# A nanobody against Marinobacter acetolactate synthase

A small serine, set on a strand between two leucines, lay at the heart of this site. It belonged to acetolactate synthase from Marinobacter, and the sequence used here may represent a single domain of the enzyme.

The target sequence: MTTSTENAKTHTLTCRMAAEAAAIERLCQVTRIRGFRIEQMQVQTDAGELEISMTLSGERSIDMLRSQIEKLHTVLSLQPEAMPSPGTAADMRQTA

The starting nanobody: QWQLVESGGGLVQAGGSLRLSCTASGFKVYEVSMGWYRQTAGNEREWVAFIFPSGIKNYADSVEGRFTISRDNAKNTVYLQMNSLKPEDTAVYYCAAREWPPETPRFKTYWGQGTPVTVSS

In silico complex, binder last:
Amino acid sequence: MTTSTENAKTHTLTCRMAAEAAAIERLCQVTRIRGFRIEQMQVQTDAGELEISMTLSGERSIDMLRSQIEKLHTVLSLQPEAMPSPGTAADMRQTA
Amino acid sequence: QWQLVESGGGLVQAGGSLRLSCTASGFKVYEVSMGWYRQTAGNEREWVAFIFPSGIKNYADSVEGRFTISRDNAKNTVYLQMNSLKPEDTAVYYCAAREWPPETPRFKTYWGQGTPVTVSS
């Protein structure tokens, strides 16, 4: 059995949006235009807002897509990139 | 413990200005999406403005052009500058921070205590 760390390029992103009529359509449009396929999408209404999770596949930069999602007028939050903690653990998971 | 403390609310005449402050502890204001909501009696809280870690800002249509969100990373504080205030801006204003917890794939929202703003005509 041959194992590779790069067999698939999949991403998971979650954002929170104001519940405007075209919010979901605009998110999907931006995602497609940036070259990603939506493999799974879940939309939950919470307190009159939308929390939307997507599983995406694509070869292009996820950071470019993240920037375009943030520029959508109705986007209120976007899942952050992982960042290392300063000055204590080398492990980003903070389990030490 | 994540905590948010708002200040700067009060009574102001229509056309006036007010600046709200939200000081955070337990996290850095540049690490998460932060913003402001407001609530009138009998209604759900509605979003007003948000700022992302990237510095991108979004505003509700009802306040765009009049309100400005900003942050001061050294003071770990987010501001809402409210100009050209109208009586319909009367509400309790809440600071919000959205955490992406490591163990759950869903945002968790932290709220301040609220700071009342009254705009008289």
């Amino acid at each position: 059995m041959t194992t590779s760390t790069e067999n698939a390029k999949t991403h998971t992103l979650t954002c929170r949006m104001a519940a405007e009529a075209a919010a979901i359509e605009r998110l999907c449009q931006v995602t497609r235009i940036r070259g990603f396929r939506i493999e799974q999408m879940q939309v939950q209404t919470d307190a009159g807002e939308l929390e939307i999770s997507m599983t995406l596949s694509g070869e292009r930069s996820i950071d470019m897509l993240r920037s375009q999602i943030e520029k959508l007028h109705t986007v209120l939050s976007l899942q952050p990139e992982a960042m290392p903690s300063p000055g204590t653990a080398a492990d980003m998971r903070q389990t030490a | 413990q994540w905590q948010l403390v708002e200040s700067g609310g009060g009574l102001v005449q229509a056309g006036g200005s007010l600046r709200l402050s939200c000081t955070a502890s337990g996290f850095k204001v540049y690490e998460v999406s932060m913003g402001w909501y407001r609530q009138t009696a009998g209604n759900e809280r509605e979003w007003v403005a948000f700022i992302f870690p990237s510095g991108i800002k979004n505003y509700a249509d009802s306040v765009e052009g009049r309100f400005t969100i900003s942050r001061d990373n050294a003071k770990n504080t987010v501001y809402l500058q409210m100009n050209s205030l109208k009586p319909e801006d009367t509400a309790v204003y809440y600071c919000a921070a959205r955490e992406w917890p490591p163990e759950t794939p869903r945002f968790k929202t932290y709220w301040g205590q609220g700071t009342p703003v009254t705009v008289s005509s």

Every structure and outcome here was computed with a structural model, so the effects are plausible but have not been measured.

At the start, the binder's CDR2 lay along the target from Glu70 to that serine, Ser77, while CDR3 covered the strands around Thr14, Arg16 and Glu51. Each step made its substitutions in the running best and was compared with it.

## Around the central serine

The first step was S54N+Y59F+R98I+R106S. The binder's Ser54, Tyr59 backbone and Arg106 had hydrogen-bonded to the target's Glu70, His73 and Gln44, respectively. Its Arg98 had formed a salt bridge with target Glu49 while lying against Ser77 and the like-charged Arg16. The calculation strongly disfavored the variant. No reliable binding pose emerged, so the loss could not be traced to any one substitution.

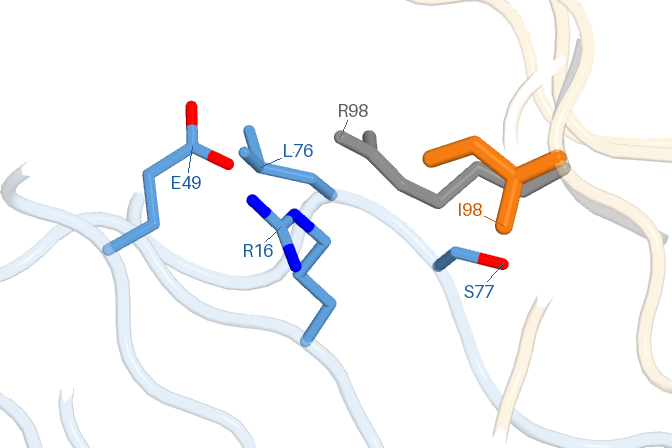
R98I is shown with the old side chain in gray, the new one in orange, and target Arg16, Glu49, Leu76 and Ser77 in blue. Dashes in these pictures mark polar contacts in a single prediction; some don't hold up in repeat predictions, and the text doesn't count them.

I56E+R98W replaced the same arginine along with CDR2's Ile56, which had rested on target Glu70 and Lys71. This design was far inferior by the score and could not be placed with confidence. The new glutamate may have repelled Glu70, or tryptophan may have been too bulky beside Ser77.

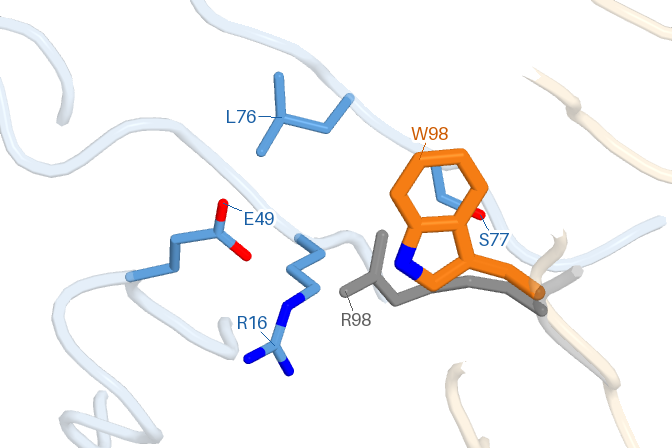
R98W is shown beside target Arg16, Glu49, Leu76 and Ser77.

Next came S33G+F52I+N58S+R106L. Besides Arg106, it altered the binder's Ser33, which touched target Ser77; Phe52, which covered Glu70 and Val75 through Ser77; and Asn58, which hydrogen-bonded to the backbone of Glu70, Leu72 and Val75. Binding was predicted to be much weaker, and the pose became uncertain. One possible cause was that serine could not span the backbone groups that asparagine's amide had reached.

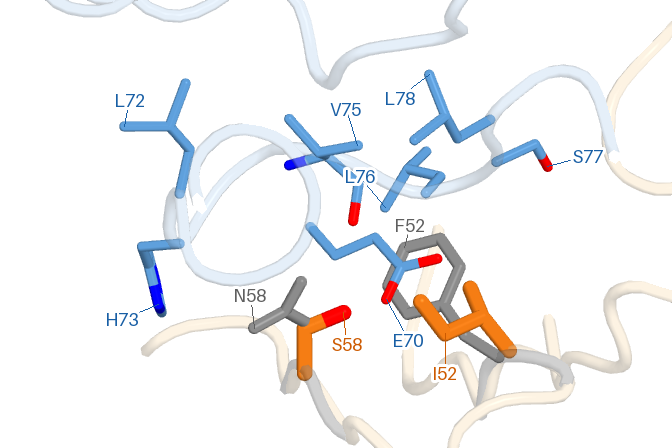
N58S and F52I are overlaid on the earlier design's pose, near target Glu70, Leu72, His73 and Val75 through Leu78.

In F50E+R106N, the binder exchanged the framework phenylalanine lying on target Leu76 and the arginine bonded to Gln44. The pair was heavily disfavored by the calculation, with no dependable arrangement of the complex. Burying a charge against leucine is costly, which made Glu50 the likelier culprit.

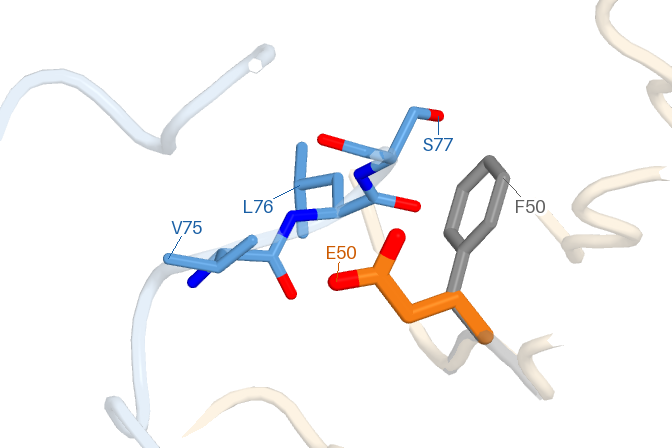
F50E is overlaid on the earlier design's pose, with target Val75, Leu76 and Ser77.

## The strand face and its edge

Y59S+F107N changed two aromatic residues of the binder. Tyr59 had reached target His73 through its backbone, whereas Phe107 had spread across Thr14 through Arg16, Glu51 and Ser77 through Gln79. By the score, the result was far inferior. It had no convincing pose, perhaps because a small polar amide could not replace a broad ring on those strands.

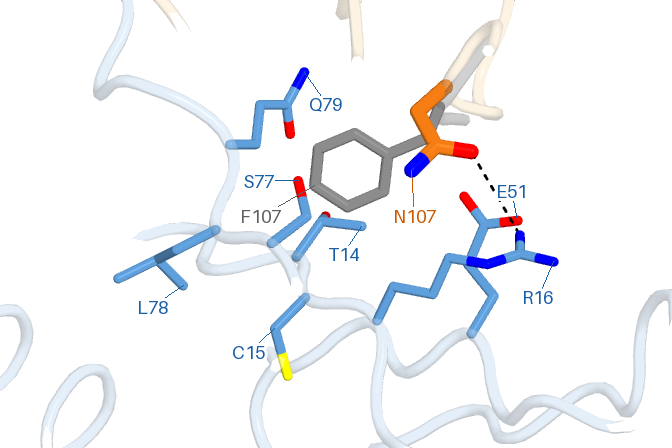
F107N is shown among target Thr14 through Arg16, Glu51 and Ser77 through Gln79.

S33D+R106Y returned to the binder's contacts with target Ser77 and Gln44. The variant was predicted to bind far more weakly, and its position on the target was unresolved. Aspartate may have been hard to accommodate so close to the strand, although the tyrosine could also have contributed.

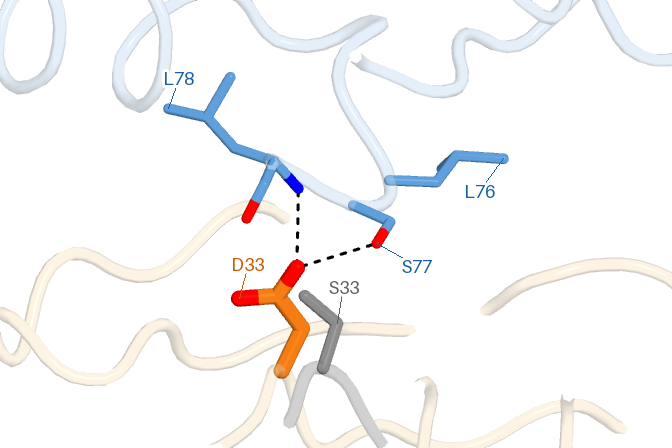
S33D is shown next to target Leu76, Ser77 and Leu78.

K28A+F52L combined a CDR1 lysine that had no lasting target contact with the phenylalanine covering target Glu70 and Val75 through Ser77. The calculation favored it, and it became the running best. Leu52 touched only Glu70. Meanwhile, binder Ser33 gained a hydrogen bond to the backbone of target Leu76, and Asn58 lost its bond to the backbone of Glu70. The smaller side chain may have let Ser33 settle against the strand, though a contribution from K28A could not be excluded.

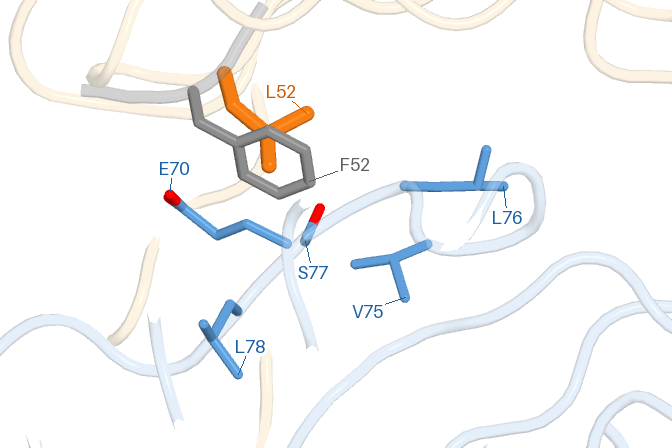
F52L is shown with target Glu70 and Val75 through Leu78.

On that design, S33N+N58L replaced the binder residues that hydrogen-bonded to the target backbone at Leu76 and Val75. Predicted binding weakened sharply, and no trustworthy pose remained. Leucine's side chain cannot make hydrogen bonds, and asparagine may have been too large for the serine's place.

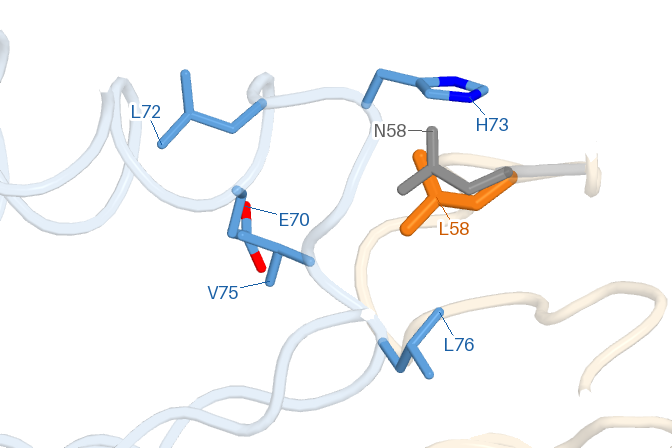
N58L is overlaid on the earlier design's pose, beside target Glu70, Leu72, His73, Val75 and Leu76.

## The CDR3 loop

P101V+P102E replaced two binder prolines, neither in steady contact with the target. This variant was superior by the score, and both substitutions were carried forward. Val101 made no stable contact, and Glu102 only grazed target Gln79. The contacts did not explain the gain, though removing the prolines may have eased the loop's conformation.

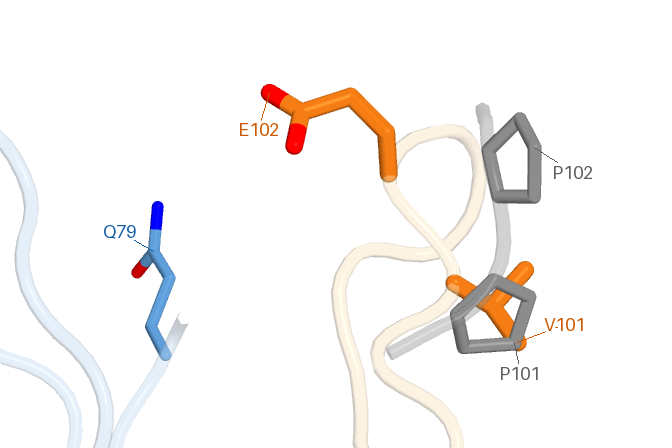
P101V and P102E are shown with target Gln79.

S54A+F107S removed the binder hydroxyl bonded to target Glu70 and the ring lying across Thr14, Cys15, Glu51, Ser77 and Leu78. The calculation disfavored it by a wide margin and gave no reliable pose. Loss of the ring was again a plausible cause, but its effect could not be separated from that of S54A.

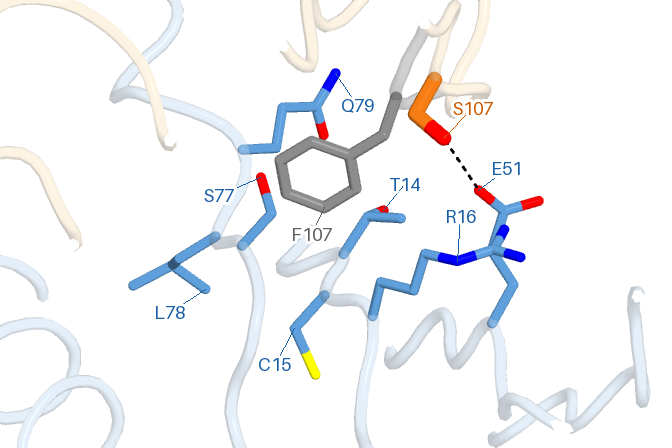
F107S is shown against target Thr14 through Arg16, Glu51 and Ser77 through Gln79.

R98Q+W100E+R106Y+F107I changed much of CDR3. Along with the Arg98 salt bridge and the Phe107 ring, it involved Trp100, which lay on target Thr14, Gln79 and Pro80, and Arg106, which by then only brushed Gln44 and Glu51. Much weaker binding was predicted, with no settled placement. Replacing both large aromatics probably stripped away too much packing surface.

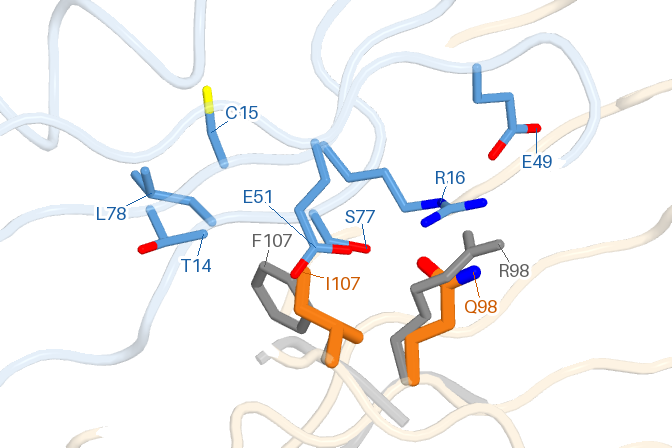
F107I and R98Q are overlaid on the earlier design's pose, near target Thr14, Arg16, Glu49, Glu51 and Ser77.

R98S+R106I exchanged just the two binder arginines, one paired with target Glu49 and the other at the fringe near Gln44. It proved far inferior by the score, and the model could not position it confidently. Serine may have been too small to fill the space over target Ser77, or Arg106 may have mattered more than its light contacts suggested.

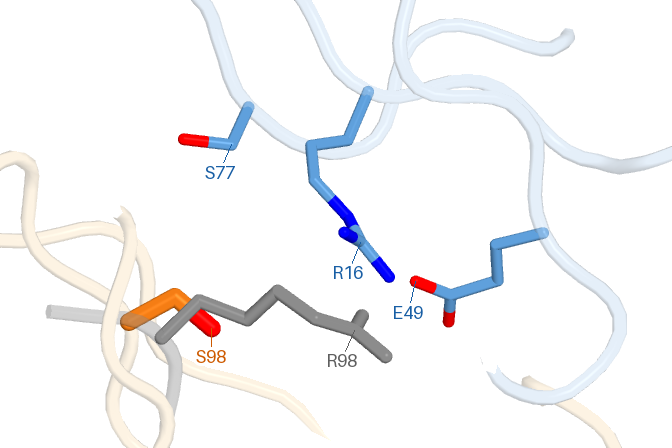
R98S is shown with target Arg16, Glu49 and Ser77.

## Between the target's Arg16 and Ser77

S33T+R98I altered two binder residues touching target Ser77, the first also bonded to the Leu76 backbone and the second to Glu49. The calculation disfavored the combination. Thr33 kept the backbone bond and added one to Ser77, while Ile98 touched Ser77 alone. Elsewhere, binder Asn58 bonded to the backbone of target Leu72, and binder Pro105 and Arg106 met Asp46 and Thr14. These added contacts left the decline unexplained, although threonine's extra methyl may have fitted poorly.

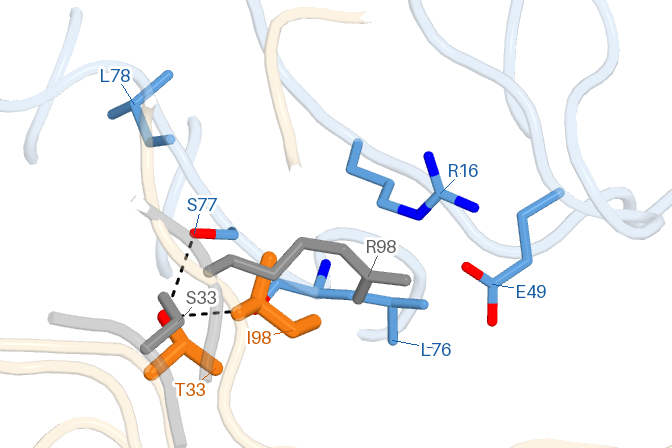
R98I and S33T are shown near target Arg16, Glu49 and Leu76 through Leu78.

The next step was Y30D+F50V+R98I+E103T. The binder's Tyr30 and Glu103 had no persistent target contacts, Phe50 lay on target Leu76, and Arg98 still sat among Arg16, Glu49 and Ser77. This design was predicted to bind more tightly, and all four substitutions entered the running best. Val50 still reached Leu76 and Ile98 rested on Ser77. Binder Ser33 gained a hydrogen bond to Ser77, and Asn58 gained bonds to the backbone of Glu70 and Leu72. Relief from Arg16's repulsion may have offset the lost salt bridge, with smaller side chains allowing a closer fit. Since R98I had also appeared in disfavored variants, its value seemed to depend on its companions.

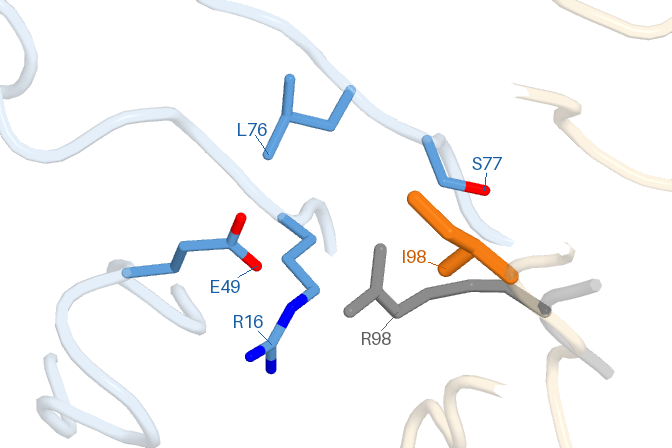
R98I is shown with target Arg16, Glu49, Leu76 and Ser77.

I98F+W100H then replaced that isoleucine on target Ser77 and the tryptophan on Thr14, Gln79 and Pro80. The score marked it as far inferior. Phe98 reached Arg16 as well as Ser77, but His100 retained only Gln79. Although binder Arg106 and Phe107 picked up contacts, Ser33 lost its bond to target Ser77 and Ile56 left Lys71. Extra bulk at position 98 may have shifted the binder just as the smaller ring at 100 gave up surface.

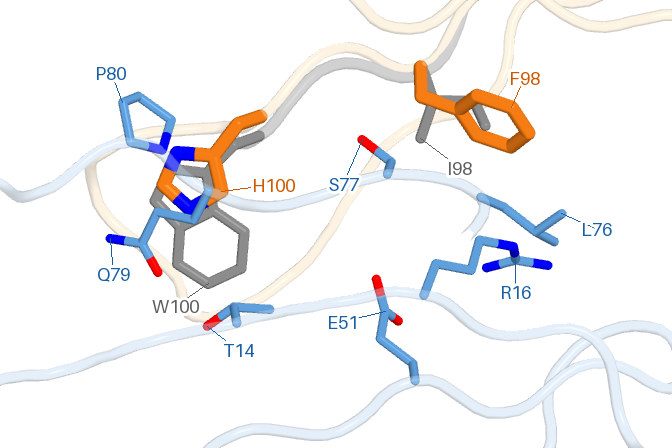
W100H and I98F are shown among target Thr14, Arg16, Ser77, Gln79 and Pro80.

## CDR2 and the helix

I56N+Y59S changed the binder isoleucine on target Glu70 and Lys71, and a tyrosine that now only skimmed His73. Predicted binding was essentially unchanged, and the running best was retained. Asn56 hydrogen-bonded to Glu70, while Ser59 remained at the edge of His73. A polar bond apparently made up for the lost packing, and the tyrosine ring seemed dispensable.

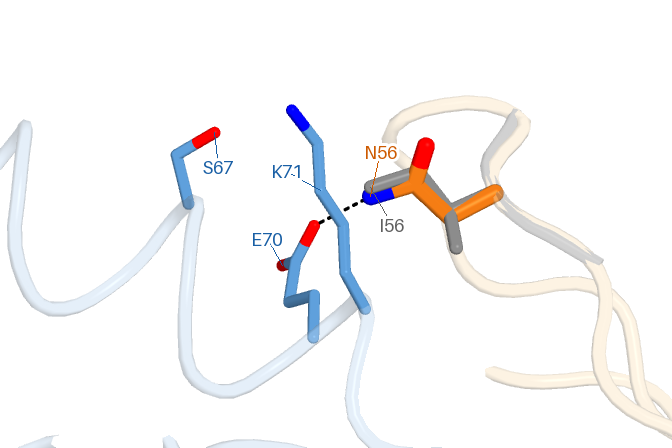
I56N is shown beside target Ser67, Glu70 and Lys71.

L52F+T103E restored two starting residues. Binder Leu52 had touched only target Glu70, and Thr103 had no steady partner. The calculation disfavored the reversal, even though Phe52 regained Val75, Leu76 and Ser77. This agreed with the earlier hint that leucine fitted better, but position 52 was never changed alone, and the contacts offered no clear explanation.

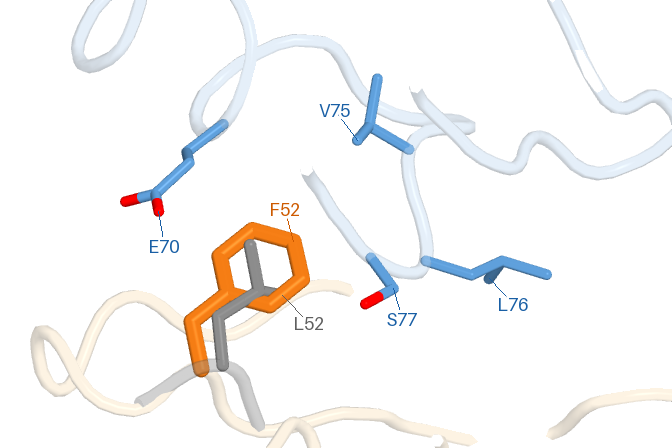
L52F is shown with target Glu70, Val75, Leu76 and Ser77.

## The whole interface

The best design overall carried K28A+Y30D+F50V+F52L+R98I+P101V+P102E+E103T. It was far superior to the start by the score, and its interface was modelled with confidence.

Its sequence: QWQLVESGGGLVQAGGSLRLSCTASGFAVDEVSMGWYRQTAGNEREWVAVILPSGIKNYADSVEGRFTISRDNAKNTVYLQMNSLKPEDTAVYYCAAIEWVETTPRFKTYWGQGTPVTVSS

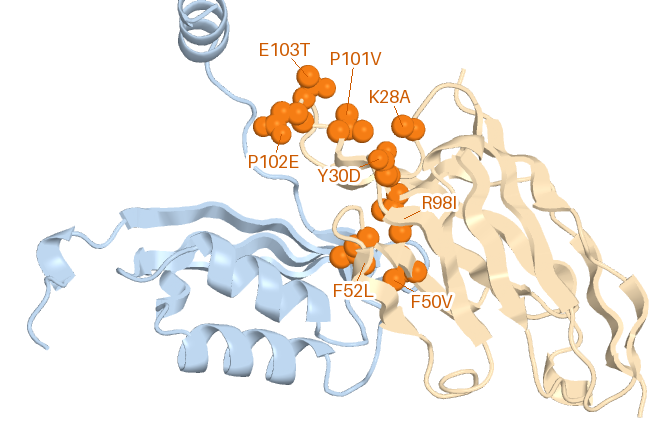
The final complex is shown with the target in pale blue, the binder in pale orange, and side chains that differ from the start as orange spheres.

So what did this target want? The predictions favored large aromatics at binder positions 100 and 107, covering the strands around target Thr14. They also favored a small Ser33 and the amide of Asn58, hydrogen-bonded along the target from Glu70 to Ser77, largely through its backbone. Binder Ser54 held target Glu70, and position 56 appeared to accept either nonpolar packing or a neutral hydrogen-bonding group. Framework Tyr37 met target Glu49 and Trp47 met Ala18 and Leu76, but neither was varied.

Between these anchors, the preferred combination was modest and aliphatic: Val50, Leu52 and Ile98, with the prolines gone from 101 and 102. The calculation disfavored variants that put acids at binder positions 33, 50 or 56, placed aromatics or small polar groups at 98, replaced Ser33 or Asn58, or shrank Trp100 or Phe107. Because substitutions always came in groups, each of these preferences remained an inference, and extra contacts alone did not ensure tighter predicted binding.